User: A tyrosine on a loop of the target, a bacterial antibiotic biosynthesis monooxygenase, lies against one helix of a 90-residue minibinder. How is the interface arranged around it?

Target sequence: MLARTWRGVTKATDADAYQTYLEETGLKNYRATPGNLGAYCLRRVHGERAEFLLVTLWESMDAIRRFAGPSPEQAVFYPEDERFLIDKDLHVTHYEVPFASVAGAR

Starting binder: QDFDAGSEEDVRRAAETYDVGDPEDRRAFVRFLERAAEVAAEKGDPGMAYALRRRARILENADPDQPYLEEFGEYVSAFLEEFFVPLLAQ

Backbone model:
């Protein structure tokens, strides 16, 4: 199992709109990709900024390439994503997940 | 050729037609995916529209000799048949 992580920053005033956008677009895109095992959208508002950390879980690098394309360490942006983002990771980080425990997920 | 992104039959044919290793076919597939995204948006599915545009963007920016490009092209074709075609049937 692999984790794919990406971080982006919006204005605090855009946080709710960006979160809704991610739910309506990004989440569907993860769920539509064979080998996706789940996703976490983490959000922290501090001052005038909101930080988002997306943690997505995958069976394999093959599954990640179905989602991210042939260069999986690169983040992929469409112009509509960039309307919200005032800072963002251009490269994503992948981690091995040797174990996971999620309460209530049975 | 010129496929109608609003037609289930044409989308299935398009999914089996384009060779993403060939630059002309890849450009044609990108344009088809962009048209399919417009159809998804018109049907009130912004998530599908985004997913199709994202795949078009990945193909557009890929190098012709990049490893895994043909595998990704096959996945995009499978995505159209499994997720986009059912949207057209609604």
């Amino acid at each position: 199992m692999l984790a794919r992580t990406w971080r982006g920053v919006t204005k605090a005033t855009d946080a709710d709109a960006y979160q809704t956008y991610l739910e309506e677009t990004g989440l569907k895109n993860y769920r539509a990709t064979p080998g996706n095992l789940g996703a976490y959208c983490l959000r922290r508002v501090h001052g005038e900024r909101a930080e988002f950390l997306l943690v997505t879980l995958w069976e394999s690098m093959d599954a990640i390439r179905r989602f991210a394309g042939p260069s999986p360490e690169q983040a992929v942006f469409y112009p509509e994503d960039e309307r919200f983002l005032i800072d963002k990771d251009l490269h994503v980080t992948h981690y091995e997940v040797p174990f996971a425990s999620v309460a209530g997920a049975r | 050729q010129d496929f109608d992104a609003g037609s289930e039959e044409d989308v299935r044919r398009a999914a089996e037609t384009y060779d993403v290793g060939d630059p002309e076919d890849r450009r044609a597939f990108v344009r088809f995916l962009e048209r399919a995204a417009e159809v998804a948006a018109e049907k009130g599915d912004p998530g599908m529209a985004y997913a199709l545009r994202r795949r078009a963007r990945i193909l557009e920016n890929a190098d012709p000799d990049q490893p895994y490009l043909e595998e990704f092209g096959e996945y995009v074709s499978a995505f159209l048949e499994e997720f986009f075609v059912p949207l057209l049937a609604q």

Expert: The structures and all effects on binding described here come from computation, not experiment. That tyrosine is target Tyr78. Binder helix 3 runs past it and also meets target Thr25, Asn29, Ala68 and Val76. The following binder loop reaches target Pro70 and Ser71, while helix 4 covers target Pro70, Arg66 and Ala32.

User: What do G47W, R53V and I58M do together?

Expert: In helix 3, binder Gly47 grazes target Glu24, Thr25 and Lys28. Binder Arg53 lies against target Tyr78 and forms a salt bridge with Glu80, and binder Ile58 rests on target Ala68 and Val76. The modelled interface deteriorates, and no reliable binding arrangement emerges. Crowding or the loss of the salt bridge could be responsible.

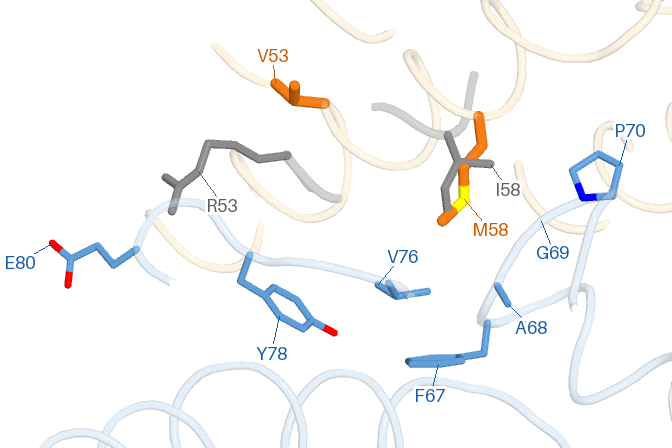
I58M and R53V near target Ala68, Val76, Tyr78 and Glu80, with old side chains gray, new ones orange and target residues blue. The close-ups each come from a single predicted structure, whose polar contacts are dashed; the description keeps to bonds found in a majority of the models.

User: What about Y50F?

Expert: Binder Tyr50, in helix 3, touches target Tyr21 and Thr25 and hydrogen-bonds to Asp81. Predicted affinity is essentially unchanged. Phenylalanine gives up that bond and sits against target Thr25 and Tyr78, suggesting that the hydroxyl is dispensable.

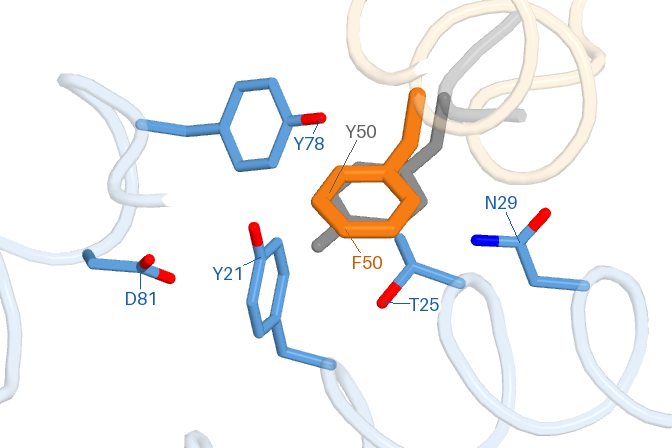
Y50F beside target Tyr21, Thr25, Tyr78 and Asp81.

User: And F83Y?

Expert: Binder Phe83, in helix 4, leans on target Ala32. The predicted effect is neutral. Tyrosine keeps that contact, and its hydroxyl apparently finds no partner.

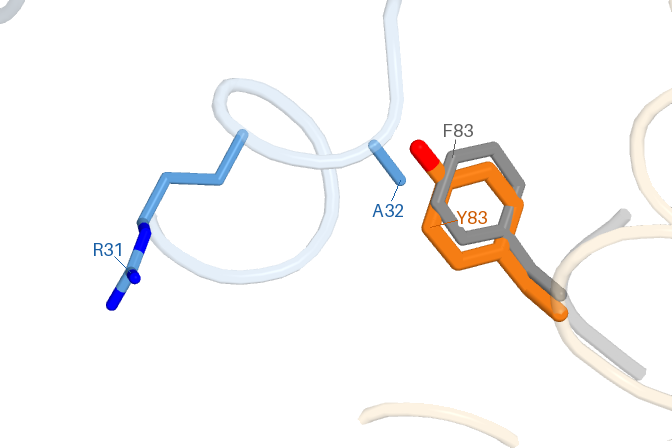
F83Y next to target Arg31 and Ala32.

User: How does the variant with P46T, R53M and I58Y fare?

Expert: Binder Pro46, early in helix 3, brushes target Glu24 and Thr25. The other mutations replace the arginine paired with target Glu80 and the isoleucine on target Ala68 and Val76. This variant is predicted to destabilize the complex greatly, and its placement is uncertain. An aromatic ring may be too large at position 58, but no mutation is isolated.

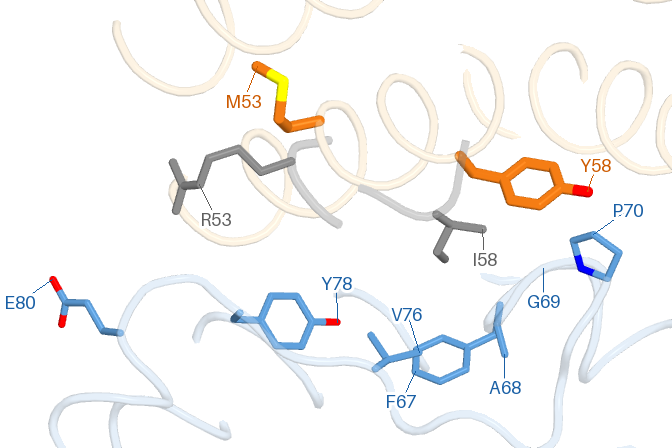
I58Y and R53M near target Ala68, Val76, Tyr78 and Glu80.

User: What happens with P46R, G47N and R53A?

Expert: These replace binder Pro46 and Gly47, both loosely touching target Glu24, and again remove the bridge to target Glu80. Predicted affinity holds steady, so the starting design remains the current lead. Binder Arg46 forms a salt bridge with target Glu24, binder Asn47 hydrogen-bonds to the target backbone at Glu24, Lys28 and Asn29, and binder Ala53 has a backbone hydrogen bond with target Tyr78. These gains may offset the loss.

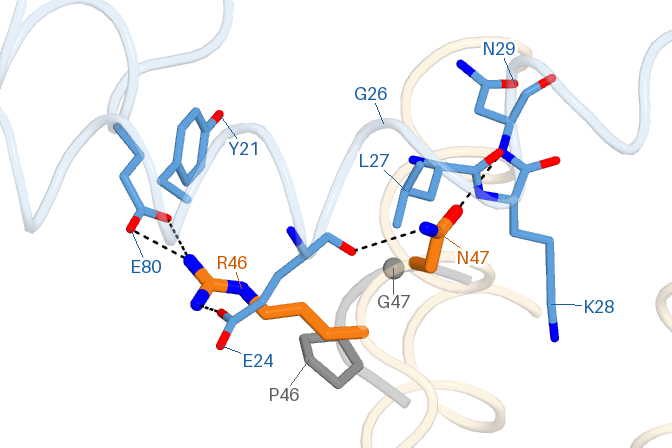
G47N and P46R alongside target Glu24, Lys28 and Asn29.

User: What does Q66N do?

Expert: Binder Gln66, in the loop, contacts target Pro70 and hydrogen-bonds to Ser71. The modelled interface improves, and this variant becomes the current lead. Asparagine keeps both interactions and adds a hydrogen bond to the backbone of target Pro70. Its shorter side chain probably positions the amide better.

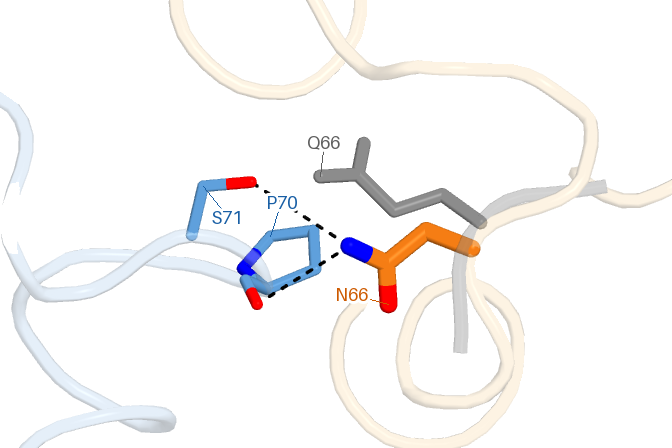
Q66N beside target Pro70 and Ser71.

User: And R57M on that background?

Expert: Binder Arg57, in helix 3, lies against target Tyr78. Little change in affinity is expected, and the mutation is not kept. Methionine touches target Val76, Phe77 and Tyr78, so nonpolar contact seems to serve as well as a charged side chain.

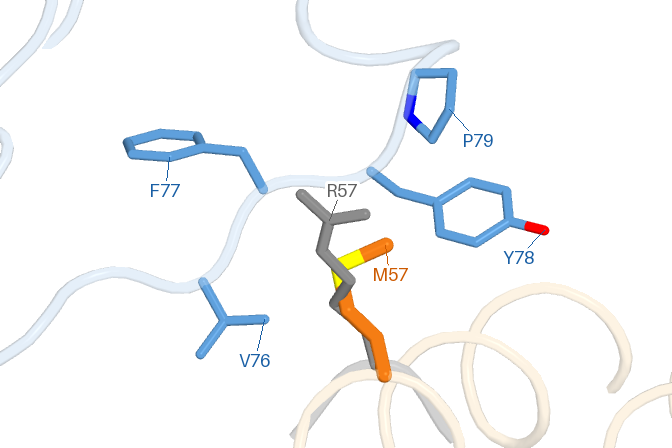
R57M near target Val76, Phe77 and Tyr78.

User: What about L69Y?

Expert: Binder Leu69, in helix 4, only skims target Pro70. The predicted effect is strongly negative. Tyrosine makes the same marginal contact, so the contacts do not explain the result.

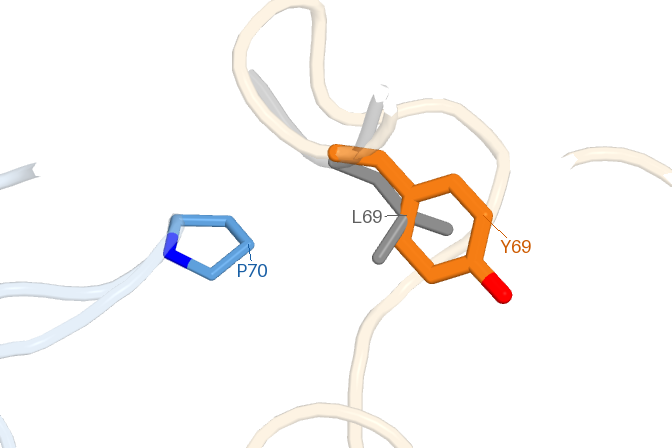
L69Y near target Pro70.

User: How does N66W fare?

Expert: Binder Asn66 hydrogen-bonds to target Ser71 and the Pro70 backbone. Predicted affinity is far lower, and the variant cannot be placed reliably. Tryptophan probably cannot reproduce the small amide's bonds and may crowd the target loop.

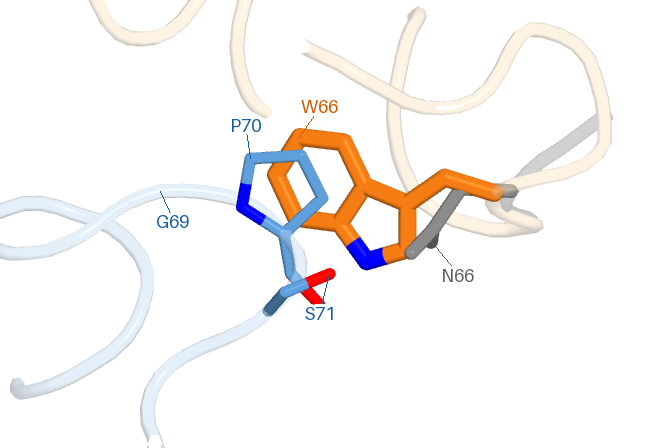
N66W laid onto the earlier design's pose, by target Gly69, Pro70 and Ser71.

User: What of R55K, R57K and F72K together?

Expert: Binder Arg55, in helix 3, hydrogen-bonds to target Asn29, and binder Arg57 meets target Tyr78. From helix 4, binder Phe72 covers target Arg66, Gly69 and Pro70. The combination is expected to reduce affinity sharply, and it yields no dependable arrangement. F72K is the most drastic change, putting a positive charge near target Arg66, but its role is only a suspicion.

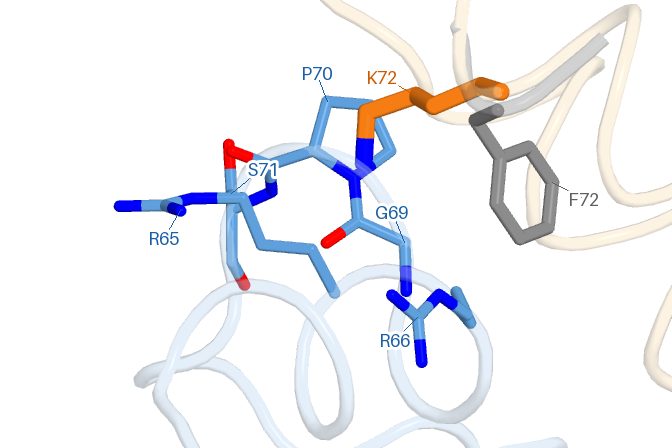
F72K laid onto the earlier design's pose, near target Arg66, Gly69 and Pro70.

User: And A51V, R54Q and I58T?

Expert: All lie in helix 3. Binder Ala51 grazes target Asn29, binder Arg54 contacts target Phe67 and Tyr78 and bonds to the Phe67 backbone, and binder Ile58 sits on target Ala68 and Val76. The modelled interface deteriorates severely. Valine meets target Asn29 and glutamine keeps the Phe67 bond, but position 54 loses its aromatic neighbours and threonine hardly reaches the target. Binder Tyr50 also loses its contact with target Tyr21 and its bond to Asp81. Thinner packing is a plausible cause.

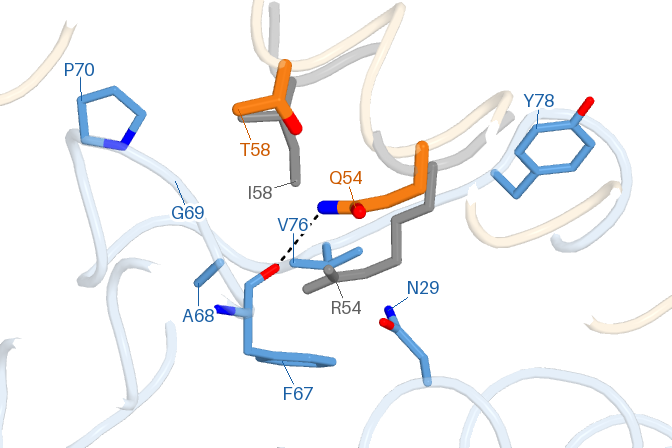
R54Q and I58T among target Phe67, Ala68, Val76 and Tyr78.

User: What do P46A, A51V and A56L do?

Expert: Binder Pro46 and Ala51 lightly touch target Glu24 and Asn29, respectively, while binder Ala56, also in helix 3, has no consistent target contact. Predicted affinity is lower. Alanine at 46 skims target Thr25, valine presses on target Asn29, and leucine stays off the interface. Binder Ile58 and Tyr75 even gain contacts, so the contacts leave the decline unexplained.

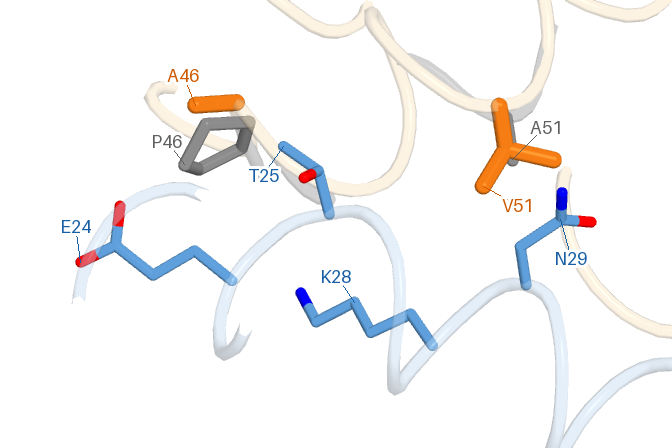
A51V and P46A near target Glu24, Thr25 and Asn29.

User: How about P46W, R54Q and R55H?

Expert: These replace the proline near target Glu24 and the arginines that engage target Phe67, Tyr78 and Asn29. The variant is predicted to destabilize the complex greatly, with no trustworthy placement. Both variants containing R54Q fare badly, hinting that the long arginine matters, though neither isolates it.

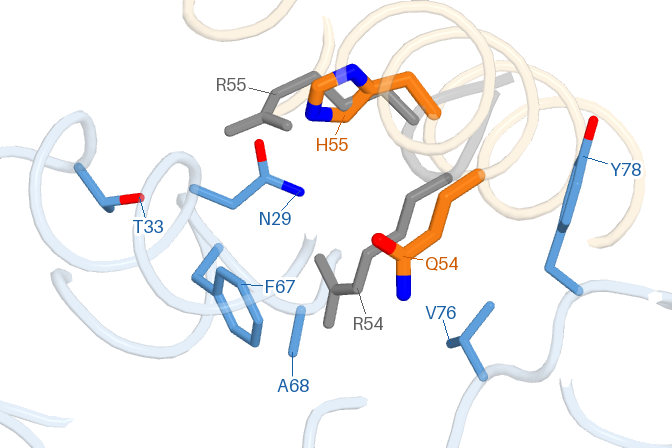
R54Q and R55H near target Asn29, Phe67 and Tyr78.

User: What does I58M do alone?

Expert: Binder Ile58 nestles against target Ala68 and Val76. The predicted effect is negative. Methionine touches target Phe67, Ala68 and Gly69 but leaves Val76, suggesting that the compact, branched isoleucine fits this patch better.

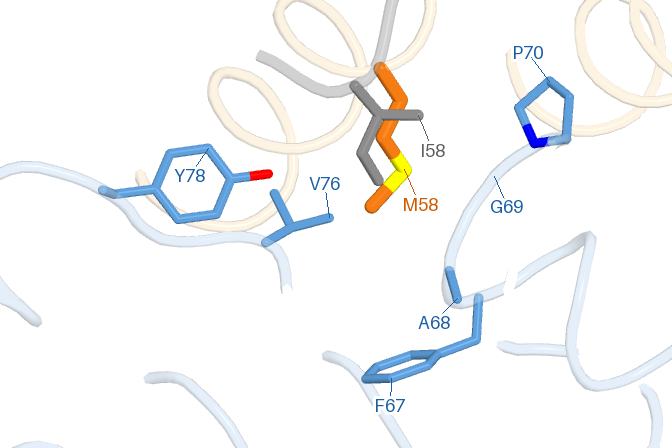
I58M among target Phe67, Ala68, Gly69 and Val76.

User: And Y50F, R57M and F83N together?

Expert: In the current lead, binder Tyr50 touches target Tyr21, Thr25 and Tyr78 and bonds to Asp81. Binder Arg57 meets target Tyr78, and binder Phe83 meets target Ala32. Predicted affinity is much higher, and all three mutations carry forward. Binder Phe50 contacts target Tyr21, Glu24, Thr25 and Tyr78, with a backbone hydrogen bond to Tyr78. Methionine stays on target Tyr78, while asparagine scarcely reaches Ala32. More nonpolar surroundings for Tyr78 may help, but Y50F and R57M are each neutral alone and F83N is not isolated, so the credit belongs to the set.

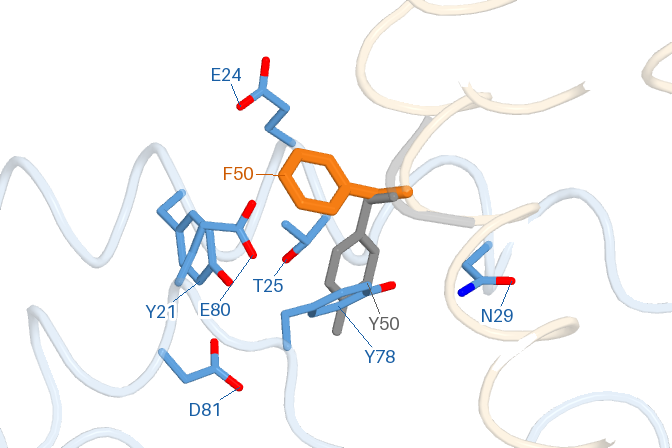
Y50F amid target Tyr21, Glu24, Thr25 and Tyr78.

User: What happens with I58L, F72Y and Y75H?

Expert: Binder Ile58 rests on target Ala68 and Val76, binder Phe72 on target Arg66, Gly69 and Pro70, and binder Tyr75, in helix 4, on target Arg66. The modelled interface deteriorates. The replacements keep those partners and leucine adds target Gly69, but binder Arg53 loses contact with target Tyr78. Binder Arg54 also sits farther from the like charge of target Arg4. A subtle shift in fit may be responsible.

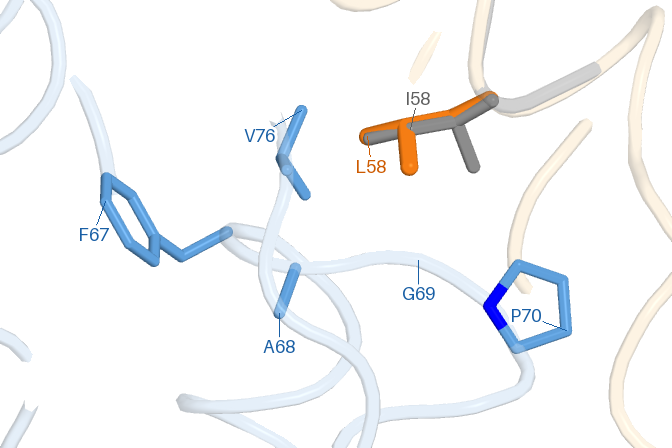
I58L near target Ala68, Gly69 and Val76.

User: What does R55K do alone?

Expert: Binder Arg55 hydrogen-bonds to target Asn29. The mutation is expected to enhance affinity, and it joins the current lead. Lysine makes the same bond, so the contacts offer no clear reason. The result does suggest that R55K is not what harms the variant with R57K and F72K.

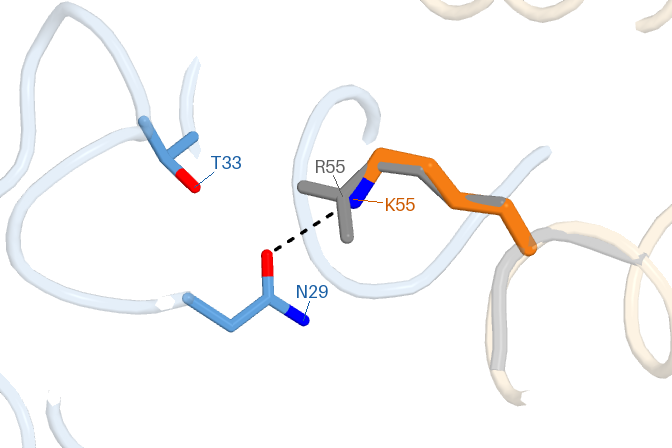
R55K beside target Asn29 and Thr33.

User: Which design is best overall?

Expert: The one carrying Y50F, R55K, R57M, Q66N and F83N. Its predicted affinity is far higher than the starting design's, and its interface is modelled with confidence.

Final binder: QDFDAGSEEDVRRAAETYDVGDPEDRRAFVRFLERAAEVAAEKGDPGMAFALRRKAMILENADPDNPYLEEFGEYVSAFLEENFVPLLAQ

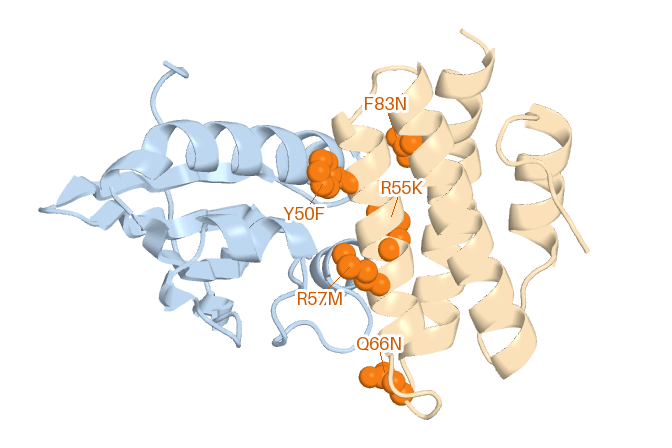
The whole final complex, with the target pale blue, the binder pale orange and side chains that differ from the start as orange spheres.

User: What does this target want from a binder?

Expert: The predictions favor surrounding target Tyr78 with an aromatic ring at binder position 50 and long side chains at 53, 54 and 57. Phe50 and Met57 are favored as a set with binder Asn83. Binder Arg53 also pairs with target Glu80, though that bridge appears replaceable, and binder Arg54 bonds to the target Phe67 backbone.

Elsewhere they favor isoleucine at 58 against target Ala68 and Val76, a short amide at 66 for target Pro70 and Ser71, and lysine at 55 for target Asn29. Binder Phe72 and Tyr75 supply aromatic cover around target Arg66.

They disfavor methionine at binder position 58, tryptophan at 66 and tyrosine at 69. Other replacements of binder Ile58, and those of Arg54 or Phe72, also look risky, although that evidence comes only from combined mutations.